Side-chain swaps in a nanobody against an MTH865-like protein

Target, an MTH865-like family protein from Euryarchaeota: MSVKEDIRTQIIRELKHAKFPIDTPEKLLGSFPDGGQTTCRSGDIVLTVQDASKIIKPNDFPFKSSQEVAKVIVDRAGL

Starting nanobody, numbered sequentially along the chain: DVQLVESGGGLVQPGGSLRLSCAASESISDWKVAAWYRQGPGEQRELVAVIQDESNPNYADSVKGRFTISRDNAKNMVYLLMSNLRPEDTAVYYCNRFLRLPWGQGTQVTVSS

The site combined a target strand (Ile45 to Leu47), helical residues (Asp51, Lys54, Ile55 and Asp75 to Ala77) and nearby loops. The binder approached it with all three CDRs and part of its framework. All structures and binding effects here are computed estimates that only experiments could confirm. Each mutant was built on, and compared with, the best design so far, called the baseline.

1. The mutant with aspartate in place of Gln52 and isoleucine in place of Phe98 was predicted to lower affinity. In CDR2, Gln52 had hydrogen-bonded to the target's Arg76 and Ile55 backbone, and touched Ile55 and Lys57. In CDR3, Phe98 had rested on target Leu47, Ile55 and Ala77. The mutant could not be placed reliably, and neither swap could be blamed individually.

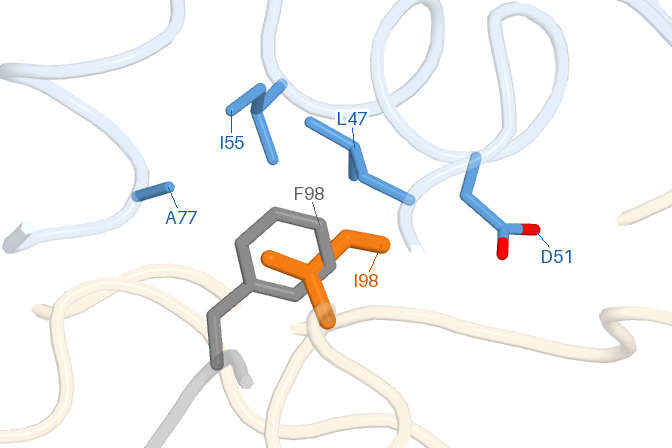
Isoleucine in place of Phe98 near target Leu47, Asp51, Ile55 and Ala77, with the old side chain gray, the new one orange and target residues blue. Only one of the repeated predictions is pictured each time, with dashes for its possible hydrogen bonds; the text follows the consensus of the predictions, so the two can differ.

2. With aspartate in place of Glu54, the predicted binding outlook was neutral. This CDR2 glutamate had no stable partner, whereas the shorter aspartate formed a salt bridge with target Lys57. The new charge pair brought no evident benefit, and the baseline stood.

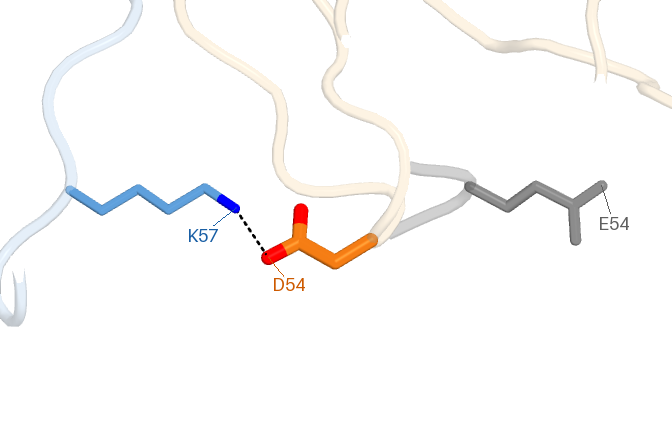
Aspartate in place of Glu54 near target Lys57, with the old binder overlaid on the new pose.

3. Threonine in place of Lys32 was expected to leave the binder holding the target less tightly. The CDR1 lysine had hydrogen-bonded to the backbone of target Asp75, and without it no reliable pose emerged. Threonine may have been too short to reach. The swap was dropped.

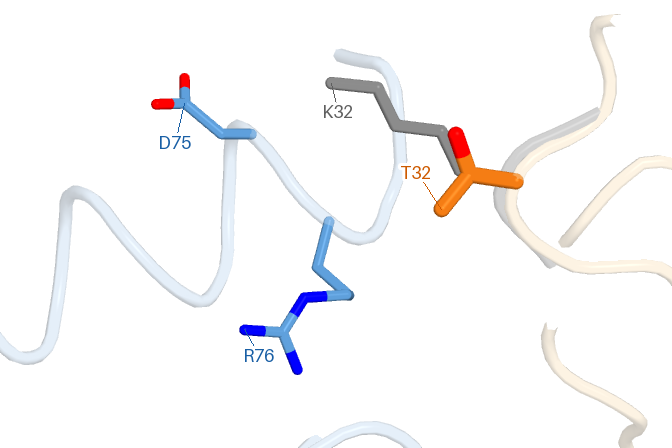
Threonine in place of Lys32, shown with target Asp75 and Arg76.

4. With only isoleucine in place of Phe98, the modelled interaction was greatly weakened, and the pose was again uncertain. Isoleucine is hydrophobic too, but it probably could not cover the target's Leu47, Ile55 and Ala77 as the broad aromatic ring had. Phe98 stayed.

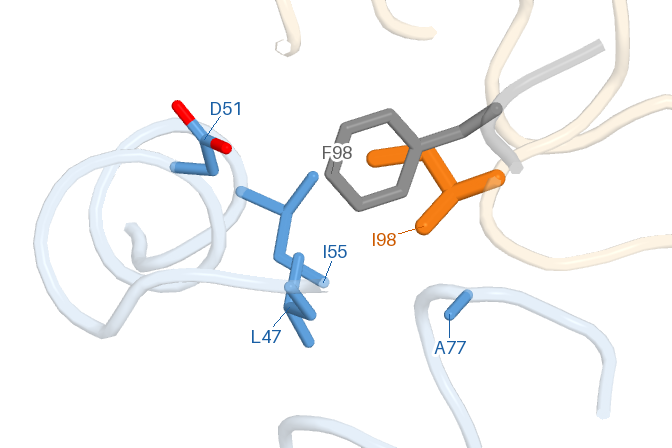
Isoleucine in place of Phe98 beside target Leu47, Asp51, Ile55 and Ala77.

5. The mutant with leucine in place of Gln52 was a stronger predicted binder than the baseline. Leucine gave up glutamine's hydrogen bonds but still lay against target Ile55 and Lys57, suggesting that this surface preferred nonpolar contact. Elsewhere, binder Lys32 settled against target Arg76, and binder Glu54 formed a salt bridge with target Lys57. This became the baseline.

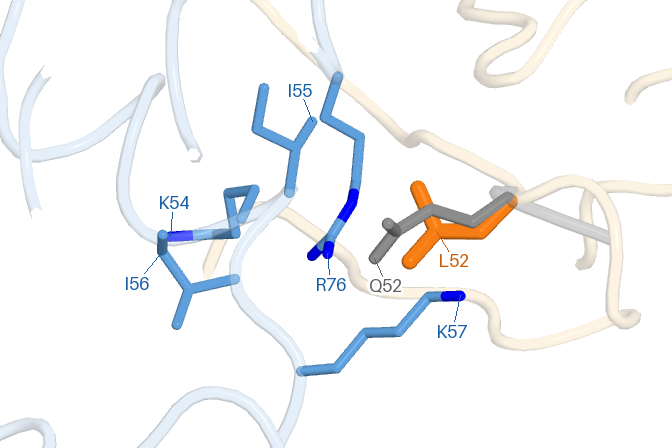
Leucine in place of Gln52, shown with target Lys54 through Lys57 and Arg76.

6. Leucine in place of Tyr59, together with phenylalanine in place of Leu99, was classed as lowering predicted affinity. Position 59 in CDR2 only grazed target Lys54 before and after, and position 99 in CDR3 still touched target Ile45 and Leu47. These unchanged partners did not explain the loss, and both swaps were discarded.

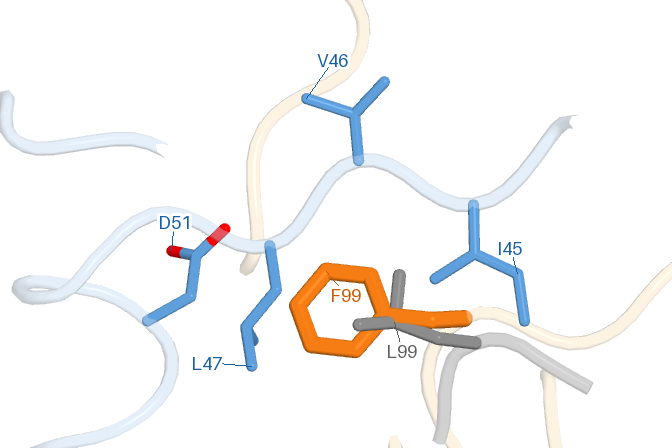
Phenylalanine in place of Leu99 beside target Ile45, Val46, Leu47 and Asp51.

7. For arginine in place of Leu101, the computed binding outlook was positive. The CDR3 leucine had made no lasting contact, while arginine formed a salt bridge with Asp44 in a target loop. Its length and positive charge appeared to bring this acidic residue into the interface. Arg101 joined Leu52 in the baseline.

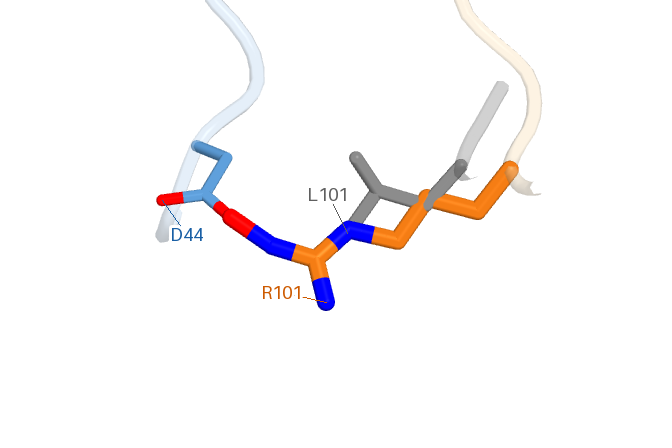
Arginine in place of Leu101, shown with target Asp44.

8. On this baseline, aspartate in place of Glu54 was predicted to leave binding about as tight as before. Glutamate had been lying against target Lys57 and forming a salt bridge, whereas aspartate scarcely reached it. The binder's framework Leu47 also lost contact with target Lys54. As in mutant 2, the bridge seemed to matter little, and Glu54 was retained.

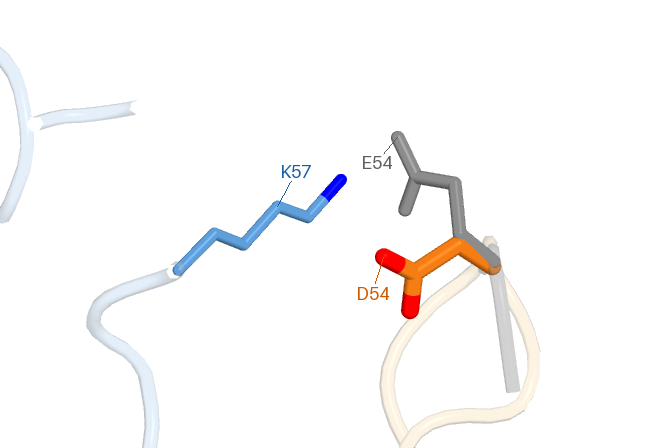
Aspartate in place of Glu54, shown with target Lys57.

9. With methionine in place of Ala34, the computed interaction was weakened. Neither side chain at this CDR1 position touched the target consistently, so the contacts gave no explanation. The larger methionine might have crowded the binder's own residues. Alanine stayed.

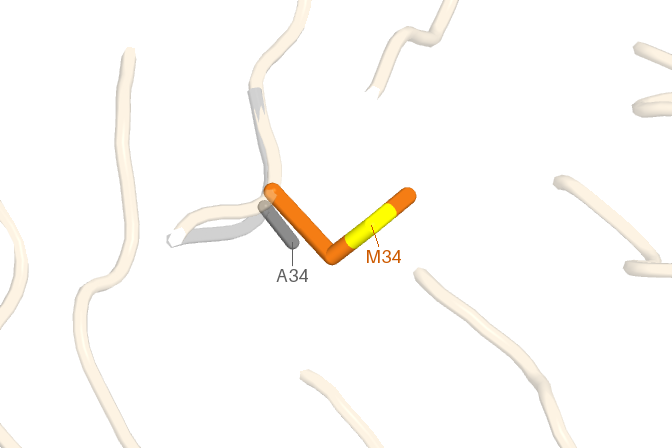
Methionine in place of Ala34, with no target residue near enough to draw.

10. The mutant with isoleucine in place of Val50 was a far weaker predicted binder than the baseline. In CDR2, valine had rested on target Lys54, and isoleucine touched Ile55 as well. An added contact need not mean a better fit: the extra carbon perhaps crowded a snug spot against the helix. Val50 was kept.

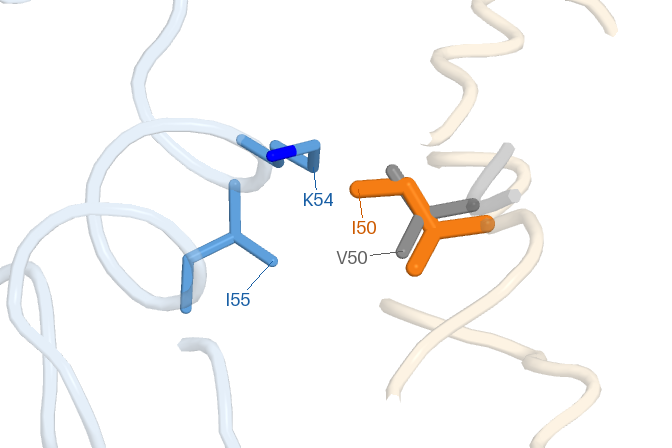
Isoleucine in place of Val50 beside target Lys54 and Ile55.

11. Tyrosine in place of Glu54 was predicted to be affinity-lowering. Glutamate's contact and salt bridge with target Lys57 disappeared, and tyrosine found no stable partner. Because aspartate had lost that bridge without penalty, the ring's bulk or the missing negative charge was a likelier cause. The baseline was unchanged.

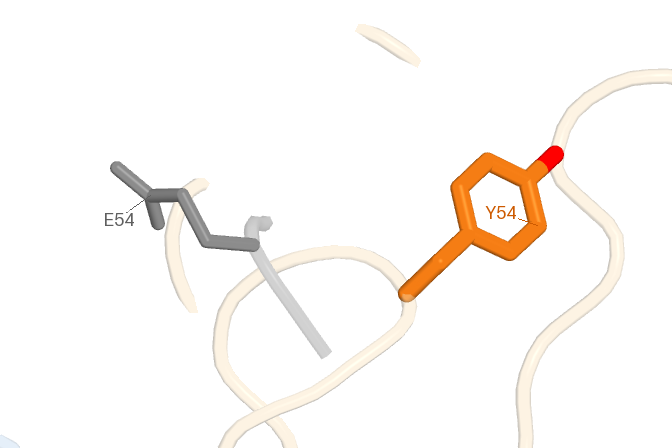
Tyrosine in place of Glu54, with the old binder overlaid on the new pose and no target residue near enough to draw.

12. For lysine in place of Leu99, the predicted binding outlook was strongly negative. Leucine's packing against target Ile45 and Leu47 gave way to a hydrogen bond with the Val46 backbone and a salt bridge with Asp51. These probably did not repay the cost of drawing a charge out of water beside a hydrophobic strand. The swap was rejected.

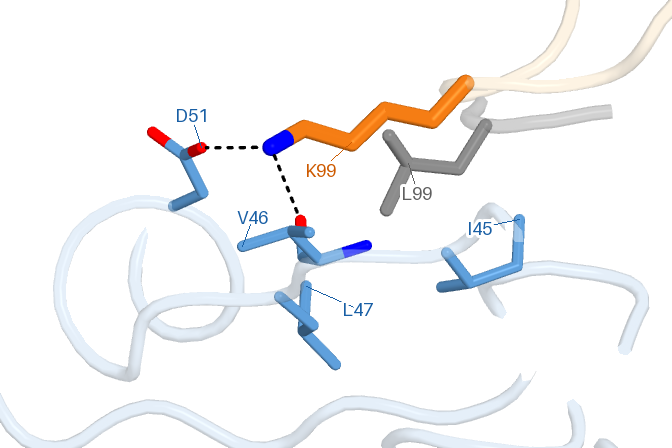
Lysine in place of Leu99, shown with target Ile45, Val46, Leu47 and Asp51.

13. Alanine in place of Ser29, with glycine in place of Leu99, was expected to make the binder hold the target much more tightly. Position 29 in CDR1 had no persistent contact either way. Gly99 traded leucine's packing for a backbone-to-backbone hydrogen bond with target Val46, perhaps because lacking a side chain let CDR3 approach the strand. Binder Lys32 shifted from target Arg76 to Gly78, and binder Leu52 from target Lys57 to Arg76. The binder's Val33 left target Arg76, while its Tyr59 backbone bonded to target Lys54. Neither swap was tested alone, and both entered the baseline.

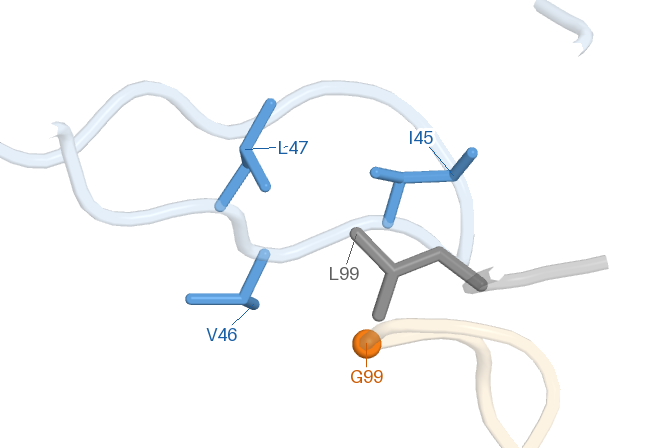
Glycine in place of Leu99 beside target Ile45, Val46 and Leu47.

14. With leucine in place of Val50 and histidine in place of Arg101, the modelled interaction was weakened. Leu50 added contact with target Ile55, as isoleucine had. Histidine kept arginine's packing and backbone bond with target Asp44, but lost the salt bridge and a hydrogen bond to the Gly43 backbone. Target Lys54 lost its bond to binder Tyr59 and its salt bridge with framework Asp61, and binder Val33 left target Ile55. Either swap could have been responsible, and neither was kept.

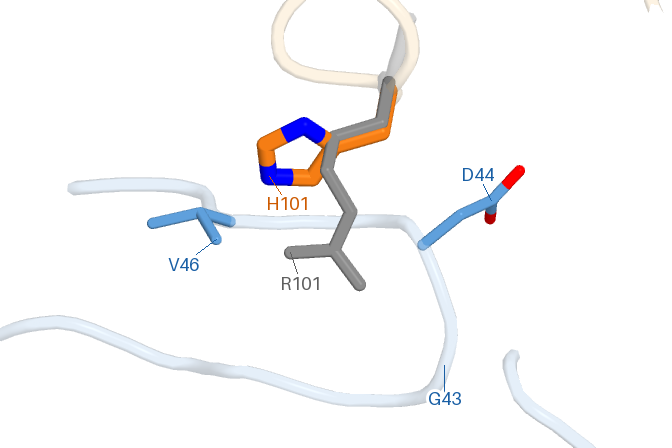
Histidine in place of Arg101, shown with target Gly43, Asp44 and Val46.

15. The mutant with leucine in place of Val50 and serine in place of Arg100 was a much weaker predicted binder than the baseline. In CDR3, Arg100 had lain against target Ile45 and hydrogen-bonded to the Gly78 backbone, whereas the short serine only brushed Asp44 and Ile45. Leu50 again touched target Ile55, and binder Tyr59 and Asp61 again released target Lys54. Lost reach and crowding may both have contributed. The baseline stood.

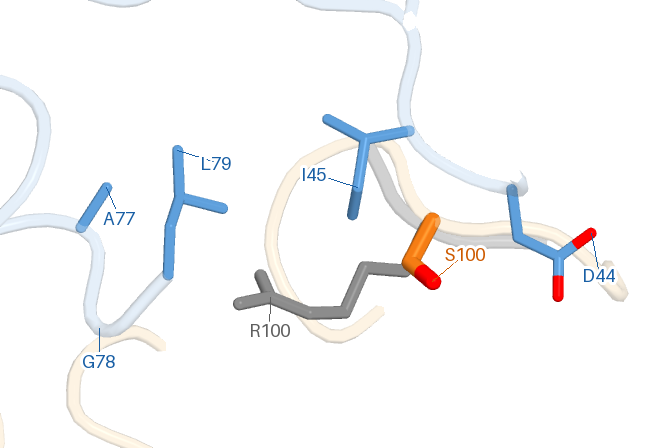
Serine in place of Arg100, shown with target Asp44, Ile45 and Ala77 through Leu79.

16. Phenylalanine in place of Leu52, with valine in place of Arg100, was predicted to lower affinity sharply. The ring kept leucine's contacts with target Ile55 and Arg76 and added Lys57. Valine still touched target Ile45, but its side chain could not hydrogen-bond to Gly78. Binder Val50, Tyr59 and Asp61 all lost hold of target Lys54, suggesting a shifted fit that could not be assigned to one swap. Both were dropped.

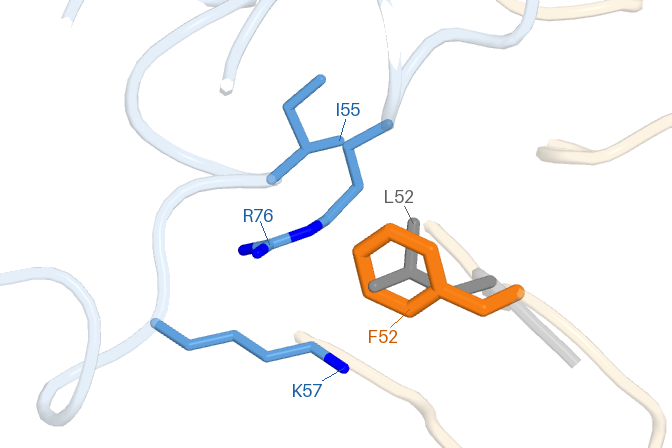
Phenylalanine in place of Leu52 beside target Ile55, Lys57 and Arg76.

17. For threonine in place of Lys32 with glutamine in place of Arg101, the computed binding outlook was strongly negative. Position 32 moved from target Gly78 to Arg76, and the uncharged glutamine barely met Asp44, losing arginine's salt bridge and hydrogen bonds. Binder Gly99 and Arg100 also let go of target Val46 and Ile45, respectively. New contacts from binder Val33, Val50 and Leu52 to target Arg76, Ile55 and Lys57 apparently could not compensate. Neither swap was adopted.

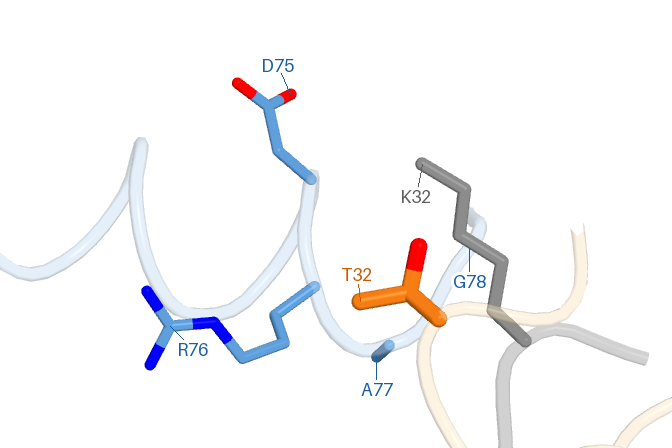
Threonine in place of Lys32, shown with target Asp75 through Gly78.

The best design overall was mutant 13, carrying Ala29, Leu52, Gly99 and Arg101. Its interface was modelled with confidence, and its predicted binding was far stronger than that of the starting nanobody.

Final sequence: DVQLVESGGGLVQPGGSLRLSCAASESIADWKVAAWYRQGPGEQRELVAVILDESNPNYADSVKGRFTISRDNAKNMVYLLMSNLRPEDTAVYYCNRFGRRPWGQGTQVTVSS

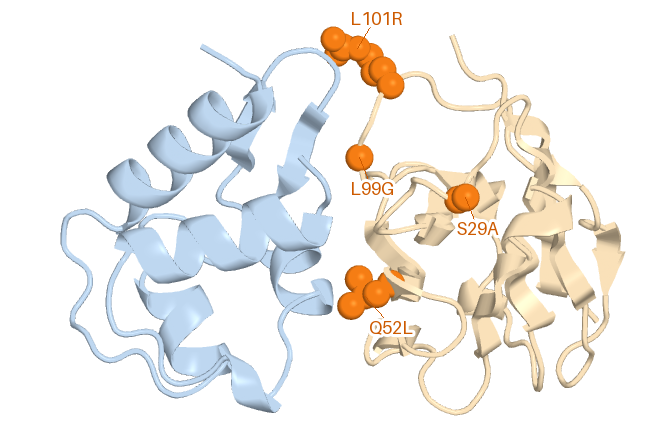
The whole final complex, with the target pale blue, the binder pale orange and side chains that differ from the start as orange spheres.

For this target, the predictions favored hydrophobic cover of the right size around its Ile55: an aromatic ring at binder position 98, which also reached target Leu47 and Ala77, and leucine at 52. Valine suited position 50, against target Lys54, which the binder's Leu47, Asn58, Tyr59 and Asp61 also held.

Along the target's strand and loops, they favored glycine at binder position 99 for backbone pairing with Val46, although it was only tested with Ala29. Long, positive side chains fared best nearby: the binder's Arg101 for target Asp44, and its Lys32 and Arg100 toward target Gly78, though Arg100 was never swapped alone. Either acidic residue served at binder position 54.

The predictions argued against extra bulk at binder positions 34 and 50, tyrosine at 54, lysine at 99, and shortening Lys32 or replacing Phe98 with isoleucine. An added contact or salt bridge was not, by itself, a dependable sign of tighter predicted binding.